# Shaping a nanobody to the surface of a CheY-like receiver domain

The target, a CheY-like receiver domain from Hymenobacteraceae, presents a site where exposed hydrophobic side chains lie beside acidic groups and the edge of a strand. A binder must cover the nonpolar surface without leaving the polar groups short of partners.

Target sequence: MKTFIIDDDPISLFLTEQTLRVEGFSEDICCFMEAEAALNHITSDIRNNPPDVFFLDVNMPYMNGWEFLDALRPYAGQLTECRIYILTSSLDISDHEKVKEYPFVHRLFHKPISNEDVQVILSEKRSEAN

Starting nanobody: QVQLQESGGGLVQPGGSLRLSCAASGSTRNIVLMGWYRQDPGKGRELVALIARDGSTYYAGSVKGRFTISRDNAKNTVYLEMSSLKPEDTAVYYCNARRLGPDSELDYFWGQGTQVTVSS

Predicted complex (target, then binder):
Amino acid sequence: MKTFIIDDDPISLFLTEQTLRVEGFSEDICCFMEAEAALNHITSDIRNNPPDVFFLDVNMPYMNGWEFLDALRPYAGQLTECRIYILTSSLDISDHEKVKEYPFVHRLFHKPISNEDVQVILSEKRSEAN
Amino acid sequence: QVQLQESGGGLVQPGGSLRLSCAASGSTRNIVLMGWYRQDPGKGRELVALIARDGSTYYAGSVKGRFTISRDNAKNTVYLEMSSLKPEDTAVYYCNARRLGPDSELDYFWGQGTQVTVSS
Repeated sequence: MKTFIIDDDPISLFLTEQTLRVEGFSEDICCFMEAEAALNHITSDIRNNPPDVFFLDVNMPYMNGWEFLDALRPYAGQLTECRIYILTSSLDISDHEKVKEYPFVHRLFHKPISNEDVQVILSEKRSEAN
Repeated sequence: QVQLQESGGGLVQPGGSLRLSCAASGSTRNIVLMGWYRQDPGKGRELVALIARDGSTYYAGSVKGRFTISRDNAKNTVYLEMSSLKPEDTAVYYCNARRLGPDSELDYFWGQGTQVTVSS
């Protein structure tokens, strides 16, 4: 499962990756500390090699996670099978309200993502396959 | 390319102390994260401690309060000060570095490992 983690905090990014690997979520994980670099990488071959999953931090310098999602809107046709998860370190209701502007986002999770959070994602995928 | 050389492992009695060192050489400018992992025979590598470029740290629960990770930027060296050592700390300790590559994708590199044995 081709998975991307985009987070400017190297410890946060590593902990997310380790939780995904420990829970058996994916063996194919690409990590970026800069949203613009991740965007360029993903969109350069998106028709032939669309991502399966994003884990996206919203609070990043230069291009934040919301701006990253805005930049993906023209590619929505190539992302119909892609799951997009937002990671936030804030319990602020503003992130929960803002995510409603992005209906292609599947869920919002509080950082650090837990083993239980990953199991919820895996359970949802299994239900959809049936 | 980044090469990592661990040192400072050895045999120590329970309650003793050791200091591990990890010297990084090569293309070290864009290293954003370094850390220590340990491995028991037949098991995967367990995270022990991390230190980011900005000095922020993380510790596994099993070592918190006993181990301290630090960095000497002038020497491109990361240290793990281990105190109050227990037999359960016996493992091969590996240094790891994560570097921001030319395409801004993260790479990582492993050292060869250094043995720590805590036994009477």

Residues are numbered sequentially along each chain, not by an antibody convention. All structures and outcomes here are computed, so every statement about binding is a prediction rather than a measurement.

Initially, the binder's Val32 and Leu33 in CDR1, Tyr37 and Leu47 in the framework, and Leu50, Ala52 and Tyr58 in CDR2 cover a helical patch formed by the target's Pro10, Ile11, Phe14 and Leu15, along with nearby Met33. CDR3 reaches the target's Leu13, Glu17 and the stretch from Cys31 to Glu34. Every mutation is in the binder, and each design is compared with the baseline, the best design so far.

## 1. Positions 56, 98 and 108

The first design combines Ser56 to Trp in CDR2 with Arg98 to Tyr and Tyr108 to Gly in CDR3. Ser56 grazes the target's Ile11, Arg98 forms a salt bridge with target Glu17, and Tyr108 brushes that same glutamate.

Predicted affinity decreases sharply, and no reliable complex emerges. Losing the charge pair is a plausible cause, but the mutations cannot be separated here.

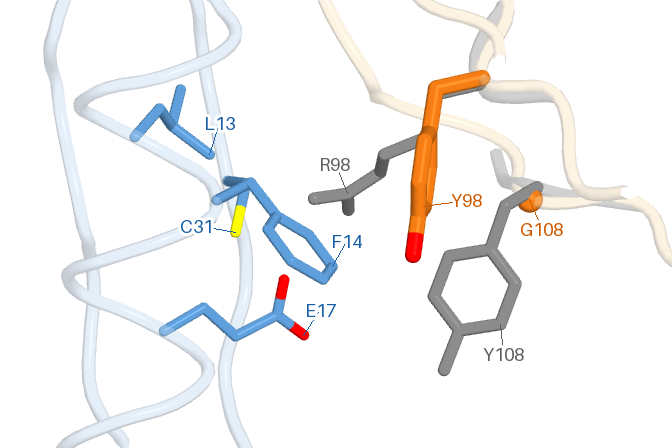
Arg98 to Tyr and Tyr108 to Gly, overlaid on the earlier pose near target Leu13, Phe14 and Glu17, with old side chains gray, new ones orange and target residues blue. Here and below, any dashes link polar atoms that lie close in one sampled model; only those that persist from model to model count as bonds in the text.

## 2. Position 105

Glu105 to Arg reverses the charge of a CDR3 residue that rests against the target's Phe32.

Predicted affinity is essentially unchanged. The arginine lies against target Cys30 instead, suggesting that the nonpolar stem of either side chain matters more than its charge.

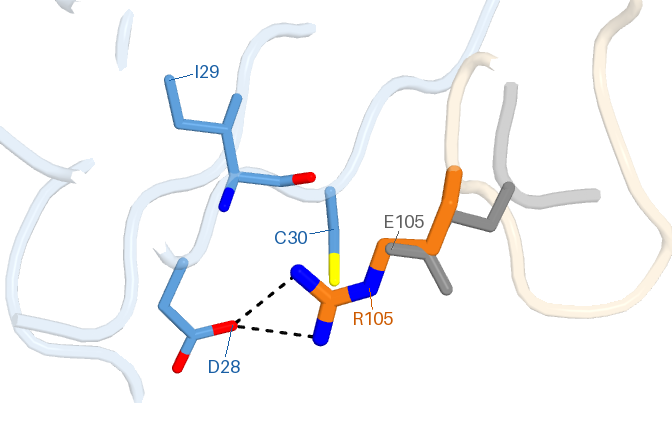
Glu105 to Arg, with the old binder overlaid on the new pose, near target Asp28, Ile29 and Cys30.

## 3. Positions 52, 98 and 105

Here Ala52 to Met accompanies Arg98 to Asn and Glu105 to Met. The original residues contact the target's Ile11, Glu17 and Phe32, respectively.

The result is a large decrease in predicted affinity, without a credible binding mode. Asparagine is short and neutral and cannot reproduce the salt bridge, although either methionine could also contribute.

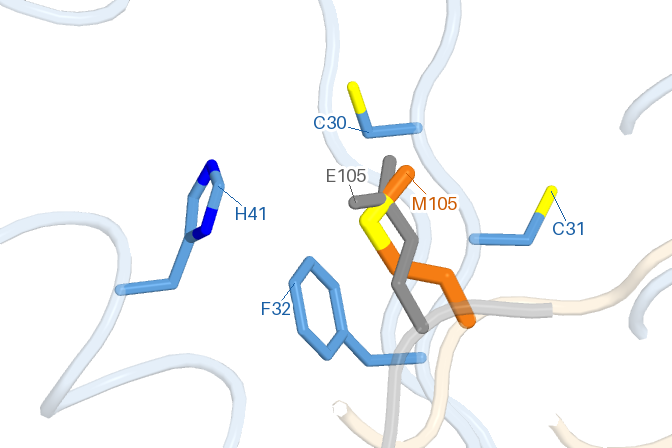
Glu105 to Met near target Cys30, Cys31, Phe32 and His41.

## 4. Position 98

Arg98 to Asp, made alone, alters the CDR3 partner in the salt bridge with target Glu17.

Predicted affinity decreases steeply, and the binder cannot be placed with confidence. A short acid probably both removes the attraction and repels the glutamate. This mutation suffices for the loss, although it does not show what a neutral replacement would cost.

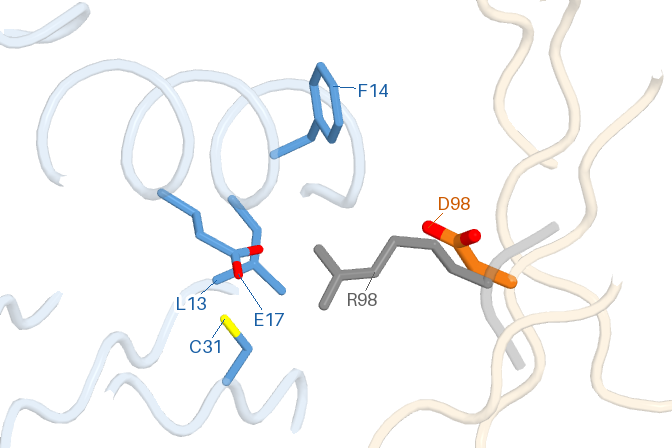
Arg98 to Asp near target Leu13, Phe14, Glu17 and Cys31.

## 5. Position 56

Ser56 to Trp now appears by itself, at a CDR2 position that only skims the target's Ile11.

Again predicted affinity decreases greatly, leaving no dependable pose. The broad, rigid indole may not fit at this edge of the interface. Design 1 therefore cannot be blamed on its CDR3 mutations alone.

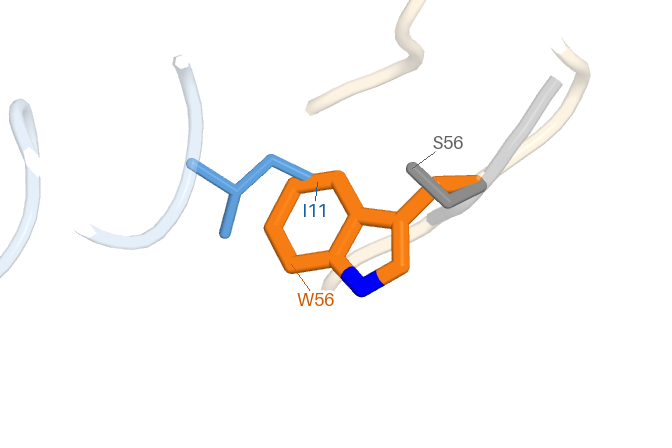
Ser56 to Trp, overlaid on the earlier pose beside target Ile11.

## 6. Positions 56, 57 and 98

This design joins Ser56 to Trp, Thr57 to Ser and Arg98 to Asn. Both CDR2 residues lightly touch target Ile11, while the arginine pairs with target Glu17.

A large decrease in predicted affinity follows, with no convincing complex. Since the tryptophan does this unaided, little can be inferred about the other mutations. The starting sequence remains the baseline.

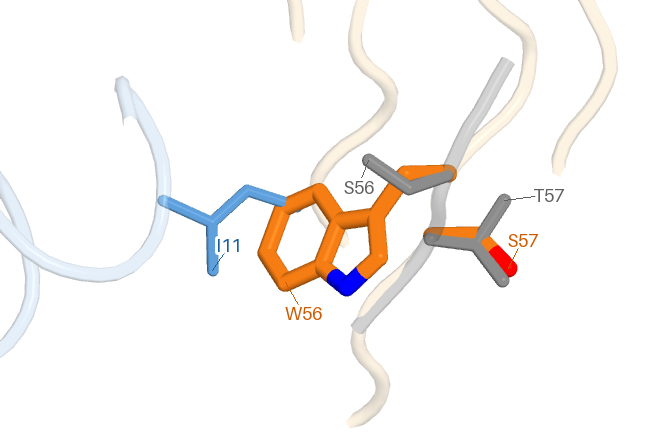
Ser56 to Trp and Thr57 to Ser, overlaid on the earlier pose beside target Ile11.

## 7. Position 58

Tyr58 to Arg replaces a CDR2 ring that lies across the target's Ile11 and Leu15.

Predicted affinity holds steady. Arginine covers the same residues, presumably with its methylene groups, so an aromatic ring seems dispensable here.

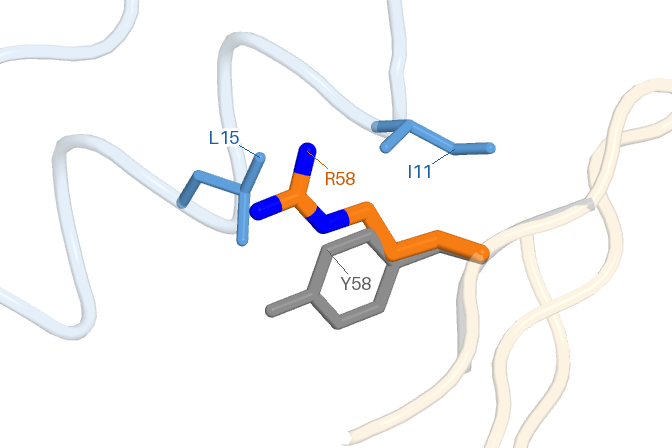
Tyr58 to Arg against target Ile11 and Leu15.

## 8. Position 104

Ser104 to Gly removes the side chain of a CDR3 residue that hydrogen-bonds to the target's Glu34.

Predicted affinity increases, and this design becomes the baseline. The hydrogen bond gives way to glancing contacts with target Cys31, Phe32, Met33 and Ala37. Glycine's small size and backbone freedom may let the loop settle along this stretch, outweighing a bond that competes with water.

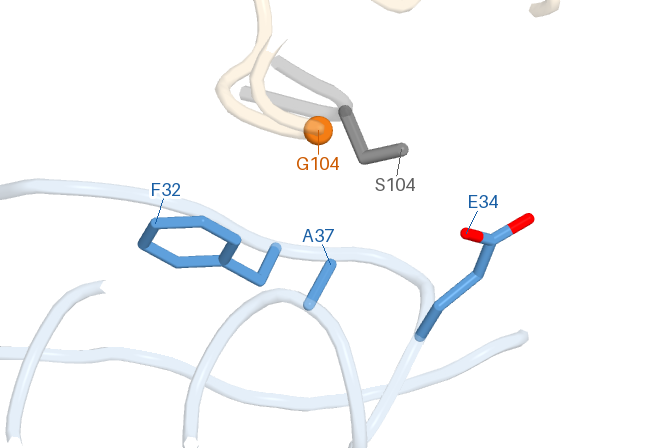
Ser104 to Gly near target Phe32, Glu34 and Ala37.

## 9. Positions 56, 100 and 103

Ser56 to Asp in CDR2 comes with Leu100 to Val and Asp103 to Gly in CDR3. Ser56 grazes target Ile11, Leu100 has no persistent contact, and Asp103 brushes target Phe32 and Ala37.

Predicted affinity increases substantially, and all three mutations join Gly104 in the baseline. Their contacts are unchanged and do not explain the gain. Greater loop freedom or the removal of an acid near target Glu34 might help, but no single mutation can be credited.

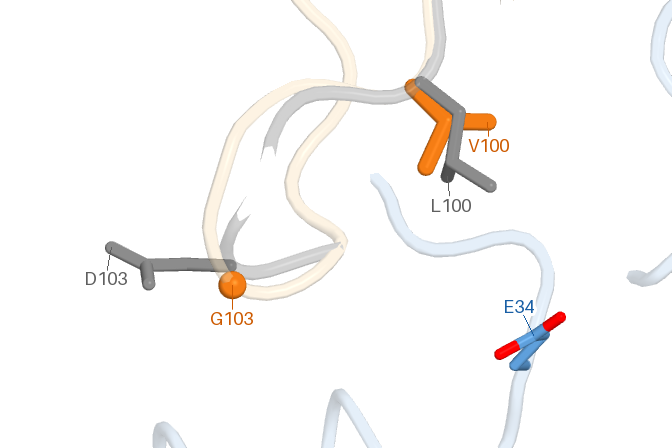
Asp103 to Gly and Leu100 to Val, shown with target Glu34.

## 10. Position 32

Val32 to Tyr enlarges a CDR1 residue seated against the target's Pro10 and Met33.

Predicted affinity decreases markedly. Tyrosine keeps those contacts, and binder Ala52 now reaches target Pro10. However, binder Leu106 loses its packing against target Leu13 and Met33 and its backbone hydrogen bond with Cys31. The larger ring appears to dislodge CDR3 from the neighboring surface.

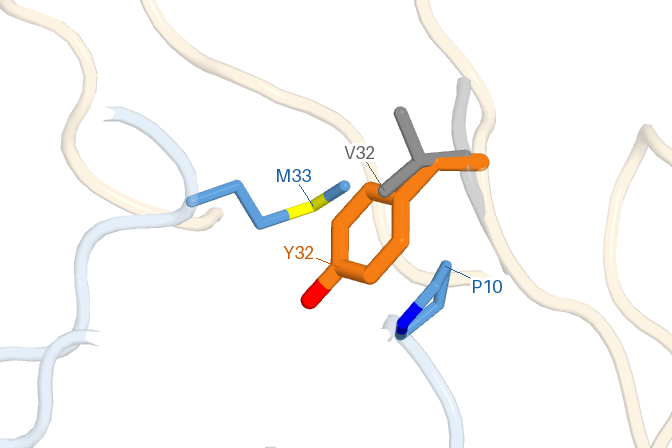
Val32 to Tyr against target Pro10 and Met33.

## 11. Positions 34, 56 and 106

The mutations are Met34 to Val, Asp56 to Arg and Leu106 to Ile. Binder Met34, in CDR1, has no lasting target contact, and Asp56 skims target Ile11. Leu106 nestles against target Leu13, Cys31 and Met33, with a backbone hydrogen bond to Cys31.

Predicted affinity stays about level, so the baseline stands. Arg56 gains a salt bridge with target Asp9. Ile106 keeps the backbone bond and most of its packing but loses target Leu13, and binder Tyr58 loses target Ile11. These changes may offset one another.

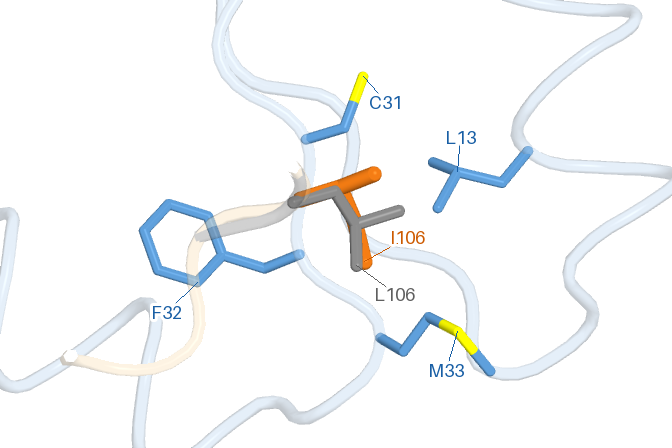
Leu106 to Ile among target Leu13, Cys31, Phe32 and Met33.

## 12. Positions 50, 56 and 104

Leu50 to Trp and Asp56 to Met in CDR2 are combined with Gly104 to Leu. Leu50 rests on target Phe14, Asp56 grazes target Ile11, and Gly104 lies lightly along target Cys31, Phe32 and Ala37.

There is a steep decrease in predicted affinity and no trustworthy pose. Every replacement adds bulk, so crowding is plausible, though its source is unresolved.

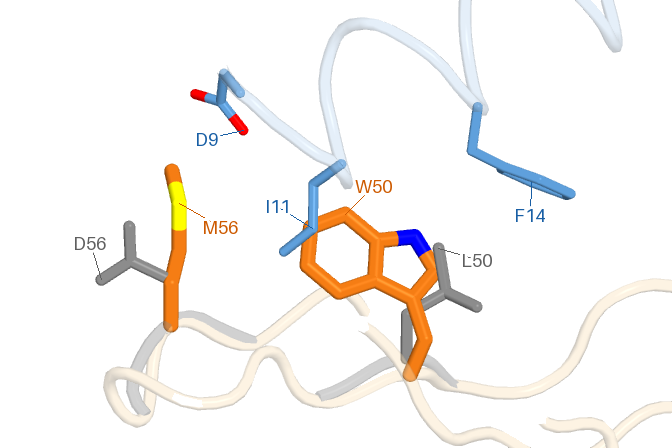
Leu50 to Trp and Asp56 to Met, overlaid on the earlier pose near target Asp9, Ile11 and Phe14.

## 13. Position 57

Thr57 to His changes a CDR2 residue in marginal contact with the target's Ile11.

Predicted affinity shows no clear change. Histidine touches just as lightly, while binder Ala52 and Tyr58 lose their packing against that isoleucine. This rim of the interface seems to tolerate some rearrangement.

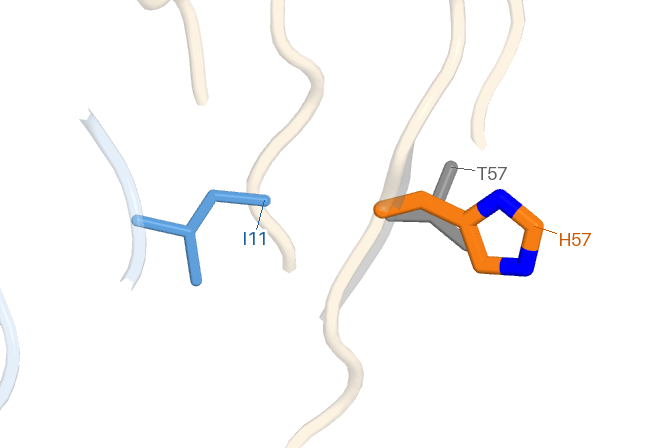
Thr57 to His beside target Ile11.

## 14. Positions 33, 106 and 108

This design carries Leu33 to Trp, Leu106 to Tyr and Tyr108 to Asn. In CDR1, Leu33 covers target Pro10 and Phe14. Leu106 sits against target Leu13, Cys31 and Met33, and in this baseline Tyr108 hydrogen-bonds to target Glu17.

Predicted affinity decreases heavily, with no well-defined complex. Aromatic rings may overfill the spaces that the leucines occupy, and asparagine may be too short to reach the glutamate.

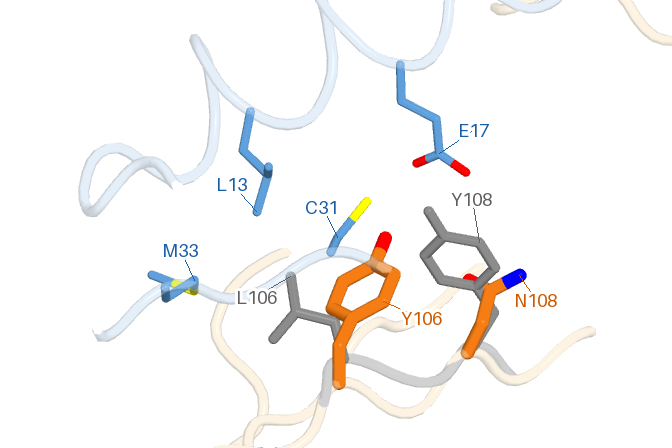
Leu106 to Tyr and Tyr108 to Asn near target Leu13, Glu17, Cys31 and Met33.

## 15. Positions 58, 103 and 106

Tyr58 to Met accompanies Gly103 to Asp and Leu106 to Ile. Tyr58 covers target Ile11 and Leu15, Gly103 brushes target Phe32 and Ala37, and Leu106 engages target Leu13, Cys31 and Met33.

Little changes in predicted affinity, and the baseline is retained. Each replacement preserves its contacts, including the backbone bond at 106, although framework Tyr37 loses target Phe14. Methionine and isoleucine seem adequate nonpolar substitutes. The tolerated return of Asp103 cautions against crediting Gly103 alone for design 9.

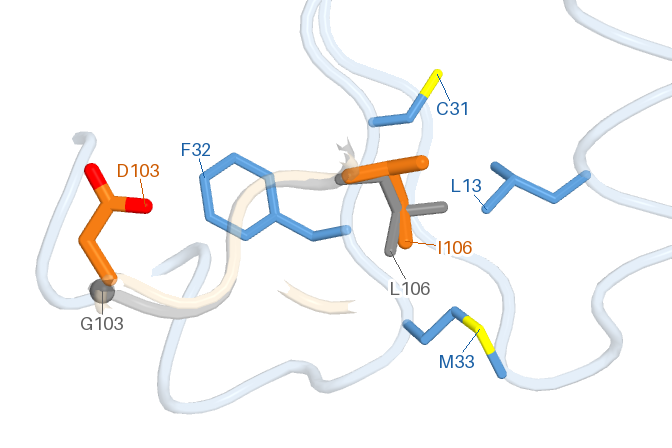
Leu106 to Ile and Gly103 to Asp, shown with target Leu13, Cys31, Phe32 and Met33.

## 16. Positions 50, 56 and 98

Leu50 to Phe, Asp56 to Tyr and Arg98 to Tyr all introduce aromatic rings. Leu50 contacts target Phe14 and Asp56 skims target Ile11. Arg98 now leans on target Phe14 as well as pairing with Glu17.

Predicted affinity decreases sharply, and the binding mode is uncertain. The missing salt bridge and bulkier CDR2 are both candidates, since each echoes earlier losses.

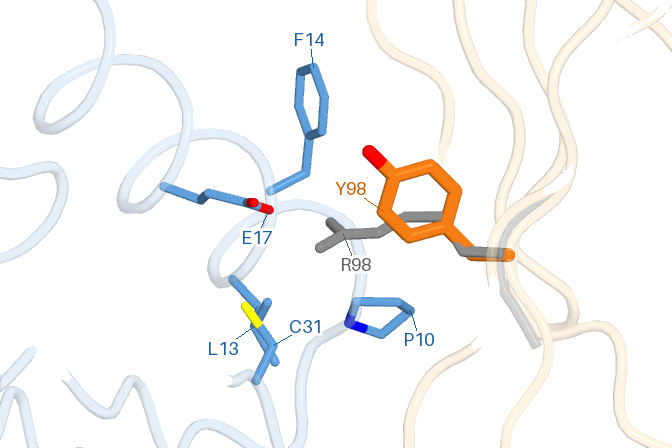
Arg98 to Tyr, overlaid on the earlier pose near target Pro10, Leu13, Phe14 and Glu17.

## 17. Positions 33, 103 and 108

Leu33 to Met is combined with Gly103 to Pro and Tyr108 to Lys. Leu33 lies on target Pro10 and Phe14, Gly103 grazes target Phe32 and Ala37, and Tyr108 hydrogen-bonds to target Glu17.

The decrease in predicted affinity is large. The methionine adds target Ile11 to its contacts, while the proline brushes only Ala37. Lys108 forms a salt bridge with target Glu17 but also approaches the positive Arg21. Repulsion there, or a loop stiffened by proline, could outweigh the added contacts.

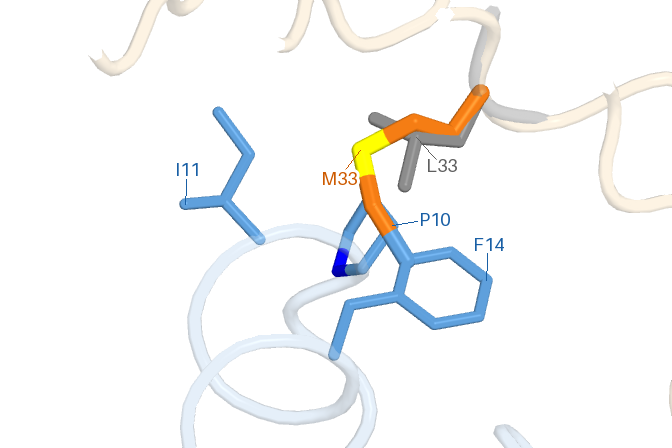
Leu33 to Met against target Pro10, Ile11 and Phe14.

## 18. Position 104

Gly104 to Leu, made alone, adds a side chain where CDR3 runs lightly along target Cys31, Phe32 and Ala37.

Predicted affinity decreases, though less severely than in design 12. Leucine packs against target Ala37, yet this does not compensate. Since serine also trails glycine, the loop probably benefits from having no side chain here.

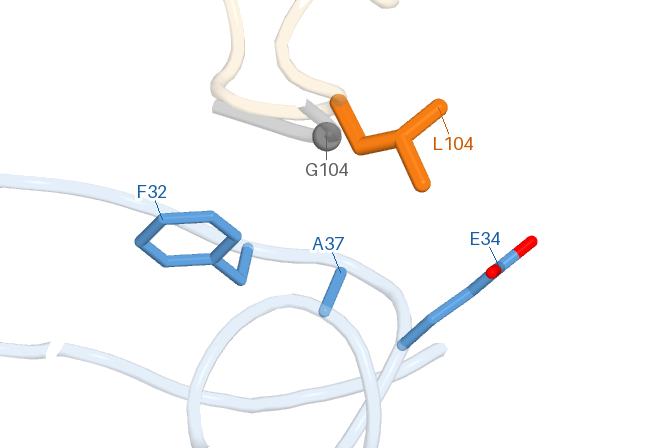
Gly104 to Leu near target Phe32, Glu34 and Ala37.

## What the target asks of a binder

The best design is design 9, which carries Ser56 to Asp, Leu100 to Val, Asp103 to Gly and Ser104 to Gly. Its modelled interface is confident, and its predicted affinity is far above that of the start.

Final nanobody: QVQLQESGGGLVQPGGSLRLSCAASGSTRNIVLMGWYRQDPGKGRELVALIARDGDTYYAGSVKGRFTISRDNAKNTVYLEMSSLKPEDTAVYYCNARRVGPGGELDYFWGQGTQVTVSS

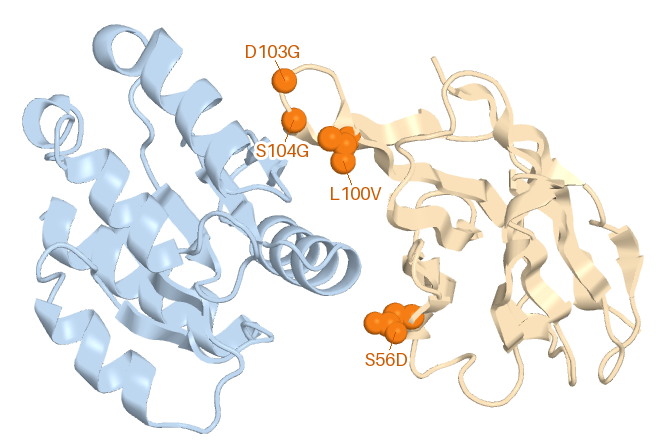
The final complex, with the target pale blue, the binder pale orange and side chains that differ from the start as orange spheres.

The predictions favor a compact hydrophobic face over the target's Pro10, Ile11 and Phe14, supplied by binder Val32, Leu33, Leu50 and Ala52 with framework Tyr37 and Leu47. In CDR3 they favor Arg98 paired with target Glu17, glycine at 104, and leucine or isoleucine at 106, bonded to the backbone of target Cys31. Tyr108 adds a hydrogen bond to Glu17, though its contribution is never isolated. Binder positions 57, 58 and 105 are more permissive, and the latter two accept long side chains of differing charge.

The clearest things to avoid in the binder are tyrosine at 32, tryptophan at 56, aspartate at 98 and leucine at 104. Aromatics at 33, 50 and 106, neutral residues at 98, proline at 103 and lysine at 108 are suspect, but only on the evidence of combined mutations. Overall, the predictions favor modest nonpolar side chains, a preserved salt bridge to target Glu17, and a CDR3 free to lie along the target's strand.